A methionine sits midway along one helix of our target, a four-helix bundle protein from Mucilaginibacter, and offers its flexible, oily side chain to both helices of a 65-residue minibinder.

The target sequence: MKKYRLADQIIRSSRSIGNNIAEGHGRFHYVDSSRFLITARGSLTETVDHLIIALDEKYITDEIFNKFKADCEVCLRMLNGYINYLRNQQPTKN

The starting binder: MVDDEEDREARRKVREALEEIRELLKSGDPDNDEKIRALMGTVLYDYVPYLLRFLRDIARSIRRQ

A model of the two together, with the target as the first chain:
Amino acid sequence: MKKYRLADQIIRSSRSIGNNIAEGHGRFHYVDSSRFLITARGSLTETVDHLIIALDEKYITDEIFNKFKADCEVCLRMLNGYINYLRNQQPTKN
Amino acid sequence: MVDDEEDREARRKVREALEEIRELLKSGDPDNDEKIRALMGTVLYDYVPYLLRFLRDIARSIRRQ
């Protein structure tokens, strides 16, 4: 019961990551694009929380969690860089 | 579980893309802005399916316990 709910939460939050990244990348408007990517970042953070619970409950090993954490850090770096780039898009300066 | 070769390839792609973005930014050429956006988006978009597959595999593993 508890483990099935947690597994469903991981699936749902991970789908939200993928859907929002695809939507943000497909948008022409920089503001719309960044809003979707910010939402994807939130879903990634939610997924981290789910995996912390999975680790605490012994459903996953330290090895699996550390691999996810490393991959998560890569994804967060890319998301933050893309969000910052989109926010800094400006008309031609003087 | 997750294919180790796909993992190494994804990380390599990210490193190469970040280096290319850094070089494009150093040039200061405004013609590079669209390349930079496309590269950021494409690398992120190519990386995400790997991460999501890893997460799906984790969820399936939890269910089987």

That methionine is target M78. To one side lie target Y82 and Y85; to the other, a largely hydrophobic groove runs past target F68 toward Y59. The binder lays its second helix along this surface, with its first helix alongside. All structures and binding effects here, however plausible, are computed predictions rather than measurements.

We begin with M40Y. Binder M40, in the second helix, rests against target Y82 and Y85. Does the mutation leave predicted affinity unchanged?

Result: No, predicted affinity rises, and M40Y enters the working design, the best version so far. Y40 keeps both tyrosine contacts, lies against target G81 and hydrogen-bonds to its backbone. Glycine has no side chain, so it probably leaves room for a broad ring.

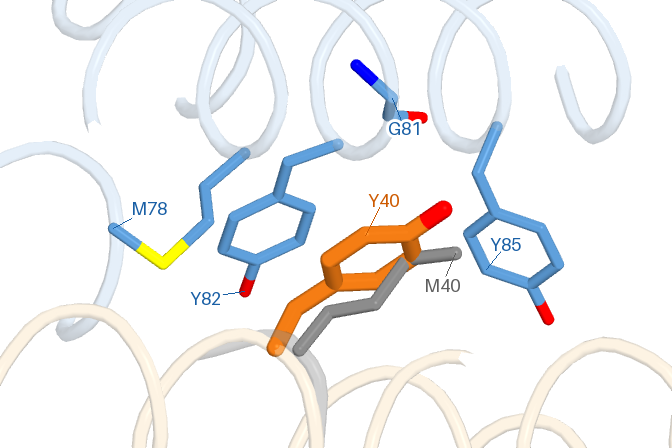
M40Y beside target M78, G81, Y82 and Y85, with the old side chain gray, the new one orange and target residues blue. Dashes in these pictures mark polar contacts in a single prediction; the text goes by what most predictions agree on, which may be fewer bonds.

Next door, binder G41 only grazes target H25 and Y82. If we make G41S, does the modelled binder lose grip?

Result: No, its predicted grip tightens, and we keep the mutation. S41 sits against target H25 and hydrogen-bonds to it. That contact may explain the gain, and replacing a flexible glycine may also steady the helix.

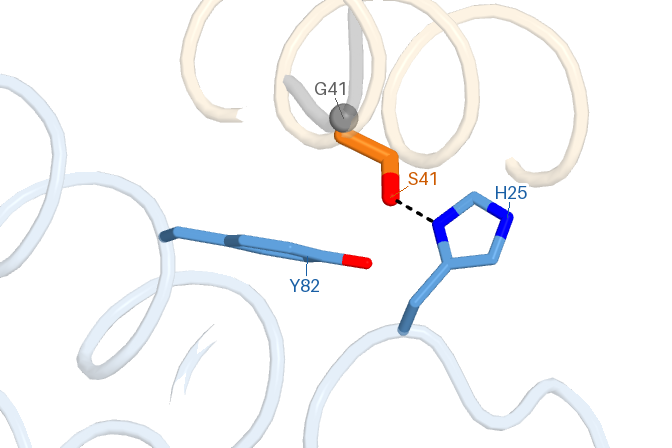
G41S with target H25 and Y82.

Farther along this helix, binder L55 nestles among target I10, S14, T47 and F68. Does L55H impair predicted binding?

Result: Yes, computed binding is impaired, so leucine stays. Of those partners, H55 retains only target S14. A polar ring seems a poor substitute for leucine in this largely nonpolar pocket.

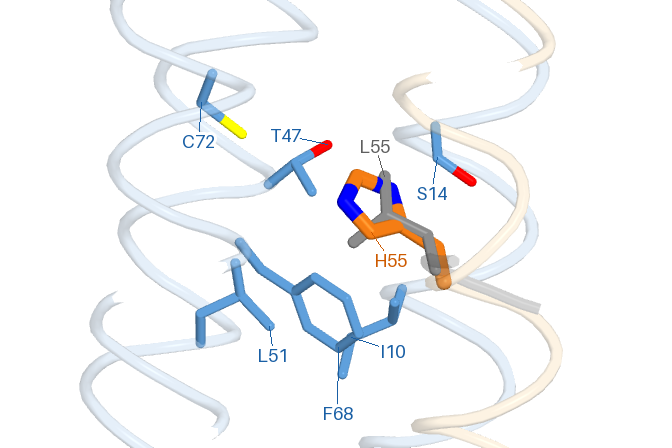
L55H amid target I10, S14, T47, L51, F68 and C72.

Its neighbour, binder R56, has no lasting contact with the target. True or false: R56H makes a weaker predicted binder?

Result: False, it is predicted to be stronger, and R56H is carried forward. The histidine finds no steady partner in this round either, so the contacts do not explain the gain.

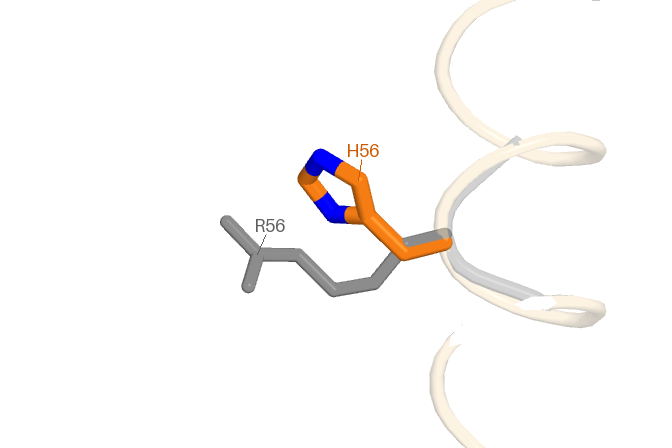
R56H, with no target residue near enough to draw.

Now take R37E, L51I and L52R together, all in the second helix. Binder R37 hydrogen-bonds to the backbone of target F28 and touches target L86; binder L51 meets target F68 and C75; binder L52 rests on target S14. Is the variant expected to bind more tightly or more loosely than the working design?

Result: Far more loosely, by prediction, and we keep none of the three. E37 makes only glancing contacts, I51 trades the leucine's partners for target D71, and R52 brings its positive charge near target R15. Lost packing and repulsion are both plausible causes, but we cannot single out one mutation.

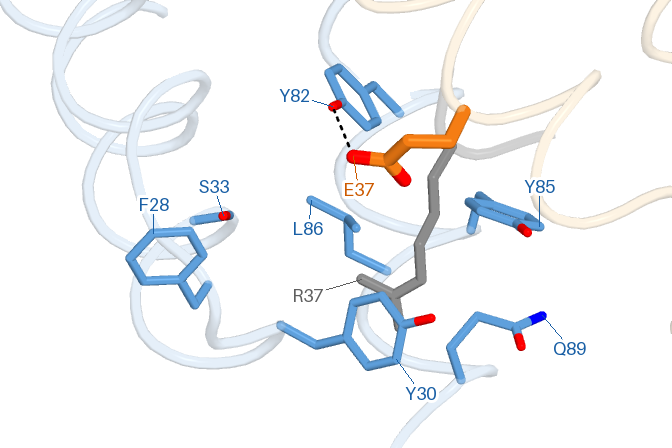
R37E with surrounding target residues, including F28, Y30, Y82, Y85 and L86.

Midway along the second helix, binder Y47 lies against target V74 and C75 and hydrogen-bonds to the backbone of target D71. Does Y47P leave computed affinity intact?

Result: No, predicted affinity drops sharply, and tyrosine stays. P47 holds no steady contact, and binder Y50 loses its hydrogen bond to target K67. Besides removing the ring, proline lacks the backbone NH that a helix uses for hydrogen bonding, so it may distort the binding helix.

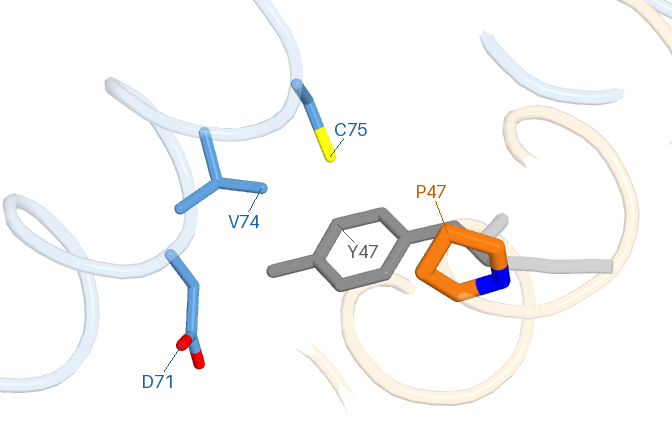
Y47P with target D71, V74 and C75.

Toward the end of that helix, binder I58 fits against target L51 and I64. If we make I58L, does the modelled grip loosen?

Result: Yes, the predicted grip loosens greatly, so we retain isoleucine. L58 touches target I60 instead, while binder Y50 and F54 lose their contacts with target K67. Leucine and isoleucine are equal in size, which suggests that the position of the branch matters here.

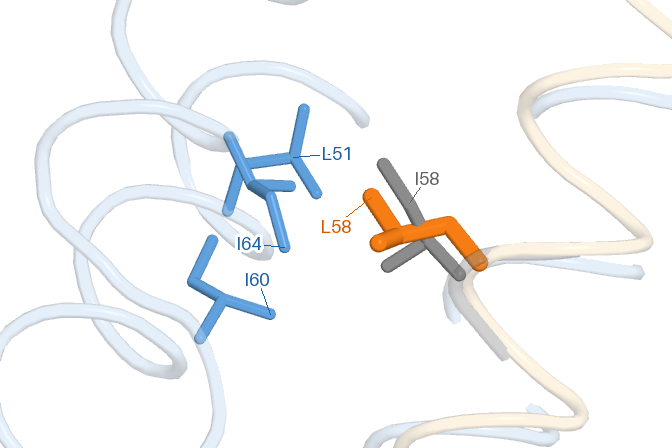
I58L with target L51, I60 and I64.

In the binder's tail, Q65 hydrogen-bonds through its backbone to target K3, and both leans on target Y59 and bonds to that residue's backbone. Does Q65N impair modelled binding?

Result: Yes, predicted binding suffers, and glutamine remains. N65 merely brushes target K3. Asparagine carries the same amide on a chain one carbon shorter, apparently too short to reach target Y59.

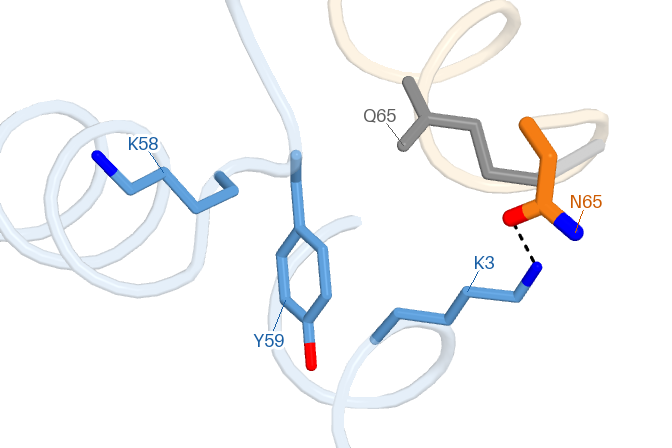
Q65N with target K3, K58 and Y59.

Nearby, binder R63 forms a salt bridge with target D8 and lies across target Y4 and A7. True or false: R63A weakens predicted binding?

Result: False; computed binding barely shifts, and the working design keeps R63. A63 touches only target Y4. The salt bridge may be worth little overall, as is common where water competes for both charges.

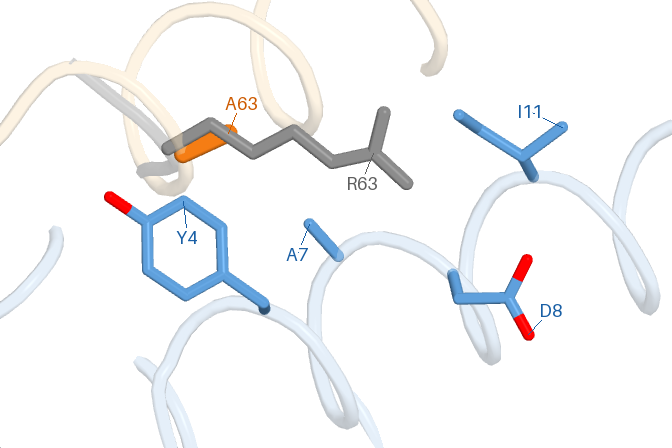
R63A with target Y4, A7, D8 and I11.

On the first helix, binder R11 sits near another positive charge, target K67. Compared with the working design, is R11I predicted to be tighter or looser?

Result: Looser in the prediction, so arginine stays. I11 removes the like-charge pairing but finds no stable contact. Perhaps arginine's reach and charge are useful near the acidic target D71, though this round does not establish that.

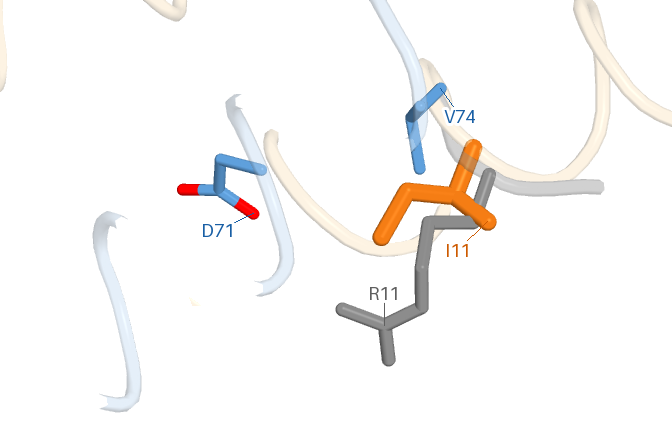
R11I with target D71 and V74.

This round combines D33H, R37I and P49S in the second helix. Binder D33 touches and hydrogen-bonds to target Y85, R37 reaches target L86 and the backbone of target F28, and P49 has no regular partner. Does the trio leave predicted affinity where it is?

Result: No, computed affinity increases, and all three join the working design. H33 keeps the bond to target Y85 and adds contact with target Q89, I37 settles against target Y82 and Y85, and S49 stays out of contact. Better cover for the tyrosines could help, as could removing a proline from the helix; their shares are unknown.

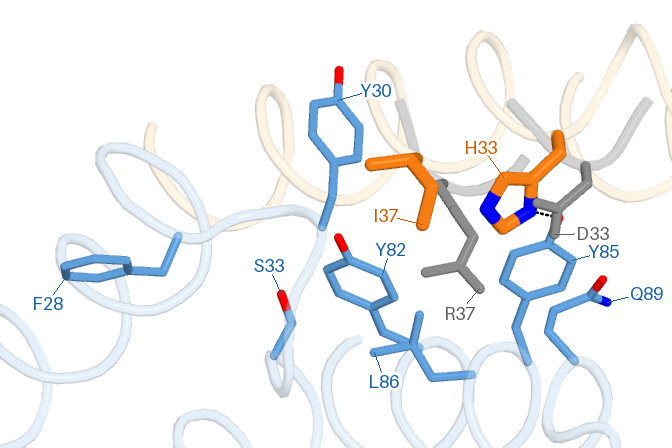
R37I and D33H with target residues including F28, Y82, Y85, L86 and Q89.

Binder V43, in the second helix, touches the central target M78. Would V43A cost the binder some of its predicted grip?

Result: No, the modelled grip stays about the same, and we leave valine in place. A43 scarcely reaches the methionine, so this contact seems dispensable, perhaps because other binder residues also cover it.

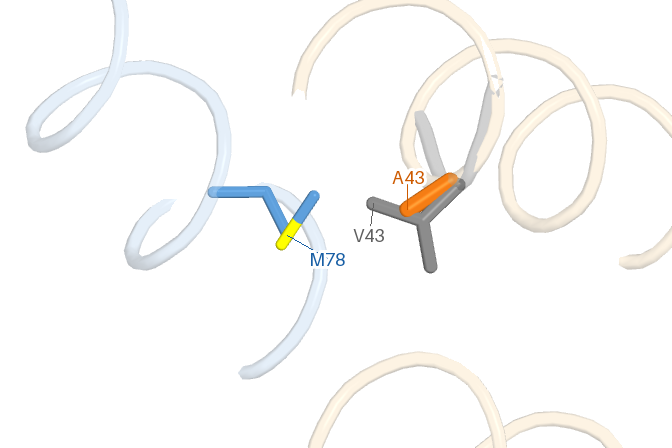
V43A beside target M78.

Return to binder L52, which rests on target S14. Does L52V impair computed binding?

Result: No; predicted binding is essentially intact, and without a gain we keep leucine. V52 only skims target S14 and G18, suggesting that the leucine's contact contributes little.

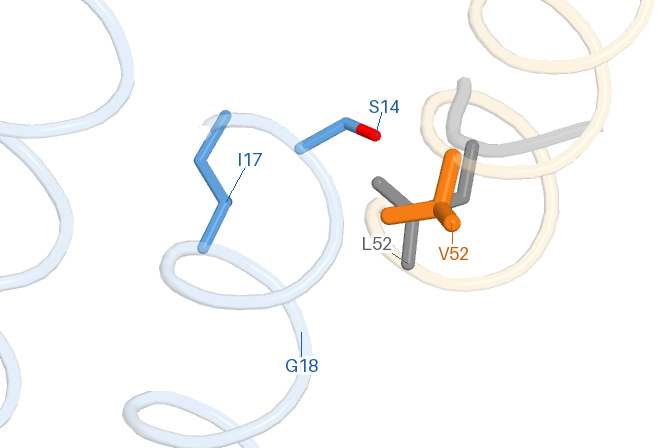
L52V with target S14, I17 and G18.

In the binder's opening loop, V2 makes only passing contact with target K67. True or false: V2I is expected to weaken binding?

Result: False; predicted binding hardly moves, and valine stays. I2 has no persistent contact, so its extra carbon probably has nothing to press against.

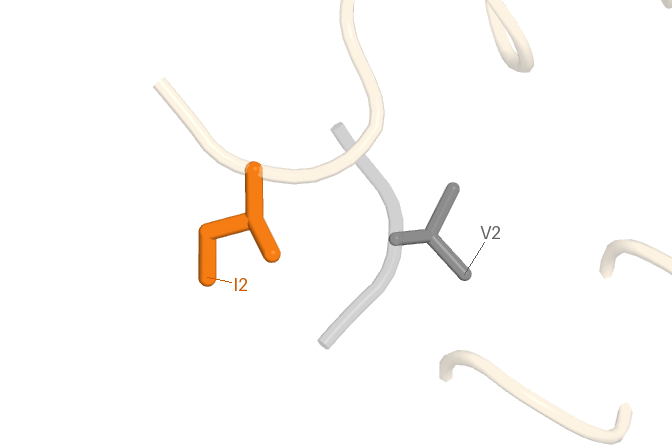
V2I, with the old binder laid onto the new pose and no target residue near enough to draw.

Back in the second helix, binder F54 lies over target K67 and F68. Is F54N a tighter or a looser predicted binder than the working design?

Result: Neither; computed affinity roughly matches, and the mutation is not adopted. N54 just grazes target K67 and D71. The contacts do not explain why losing the ring costs so little.

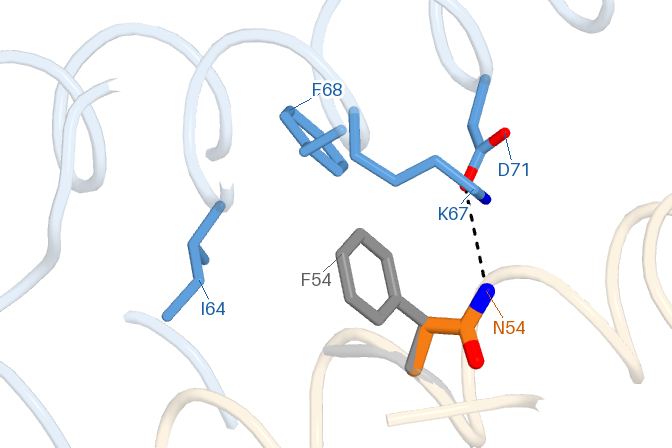
F54N with target I64, K67, F68 and D71.

Consider I36M, L44K and L51I together, again in the second helix. Binder I36 touches target Y85, binder L44 sits among target I21, M78 and L79, and binder L51 meets target F68 and C75. Does predicted affinity survive intact?

Result: No, it falls steeply in the prediction, and all three are dropped. M36 still touches target Y85. K44 keeps target I21 and hydrogen-bonds to target H25 but leaves M78 and L79, while I51 again shifts to target D71. A charge in an oily pocket is a likely cost, but L51I appears in both unfavourable combinations and is never tested alone.

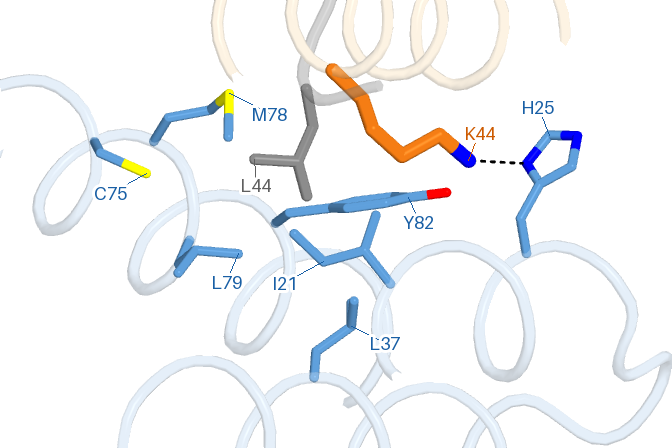
L44K with target residues including I21, H25, M78, L79 and Y82.

From the first helix, binder V14 contacts target V74 and M78. If we make V14I, does the computed grip slacken?

Result: Yes, the predicted grip loosens, and valine is retained. I14 touches the same residues, so its contacts offer no clear reason. The added bulk may crowd an already snug fit.

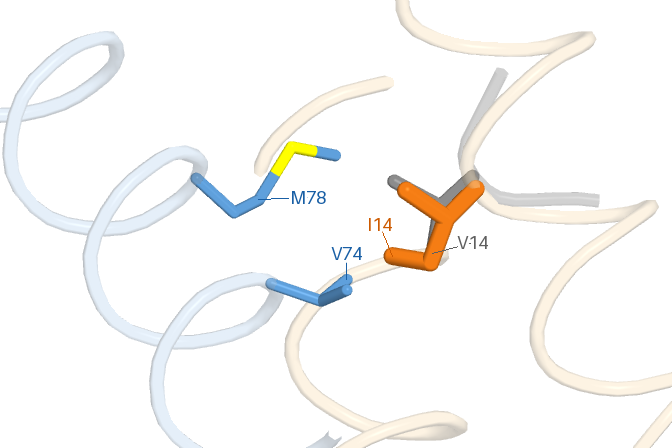
V14I with target V74 and M78.

Binder Y40 covers target G81, Y82 and Y85 and bonds to the glycine's backbone. Does Y40W impair predicted binding?

Result: No; modelled binding is about the same, and tyrosine stays. W40 covers the same residues and hydrogen-bonds to the backbone of target M78 instead. Either aromatic side chain appears to suit this surface.

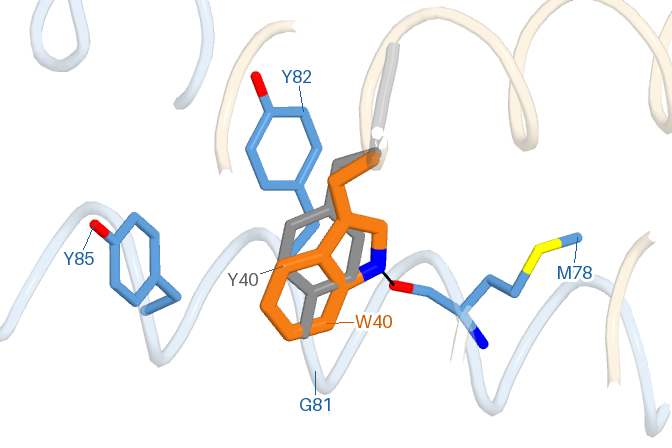
Y40W with target M78, G81, Y82 and Y85.

The best design overall is therefore the one from the eleventh round. It carries D33H, R37I, M40Y, G41S, P49S and R56H, has a confidently modelled interface, and is predicted to bind far better than the start.

Its sequence: MVDDEEDREARRKVREALEEIRELLKSGDPDNHEKIIALYSTVLYDYVSYLLRFLHDIARSIRRQ

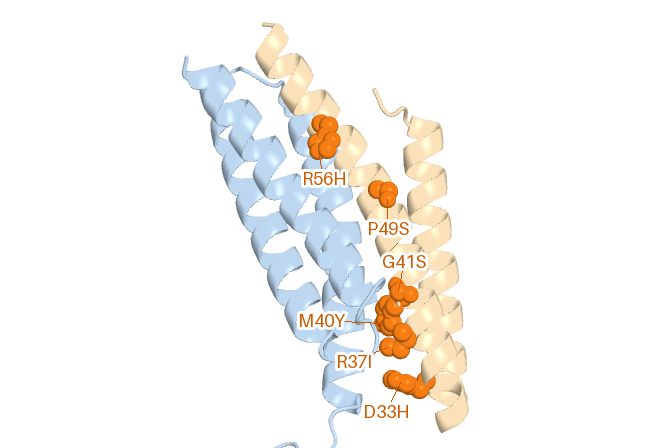
The whole final complex, with the target pale blue, the binder pale orange and side chains that differ from the start as orange spheres.

So what does this target want? The predictions favor a long helix with a well-fitted, mostly hydrophobic face: tyrosine at binder position 47, leucine at 55 and isoleucine at 58, followed by glutamine at 65 to reach target Y59. Leucines at binder positions 44 and 51 also look worth keeping, though that evidence comes from combined mutations. On the first helix, R11 and V14 are each preferred to isoleucine.

Around the target's tyrosines, the predictions favor an aromatic hydrogen-bond donor at binder position 40 and serine at 41, facing target H25. Binder H33, I37 and S49 are supported only as a set. Histidine is favored at 56; in the final model it touches target I11 and hydrogen-bonds to target S14, although neither contact is steady in its own round. Binder positions 43, 52, 54 and 63 each tolerate a smaller side chain, tested singly.

The predictions argue against proline at 47, a polar ring at 55, altered branching at 58, a shorter reach at 65 and, less certainly, positive charge at 44 or 52. Even a swap that looks conservative can be costly when it changes how a side chain fits this groove.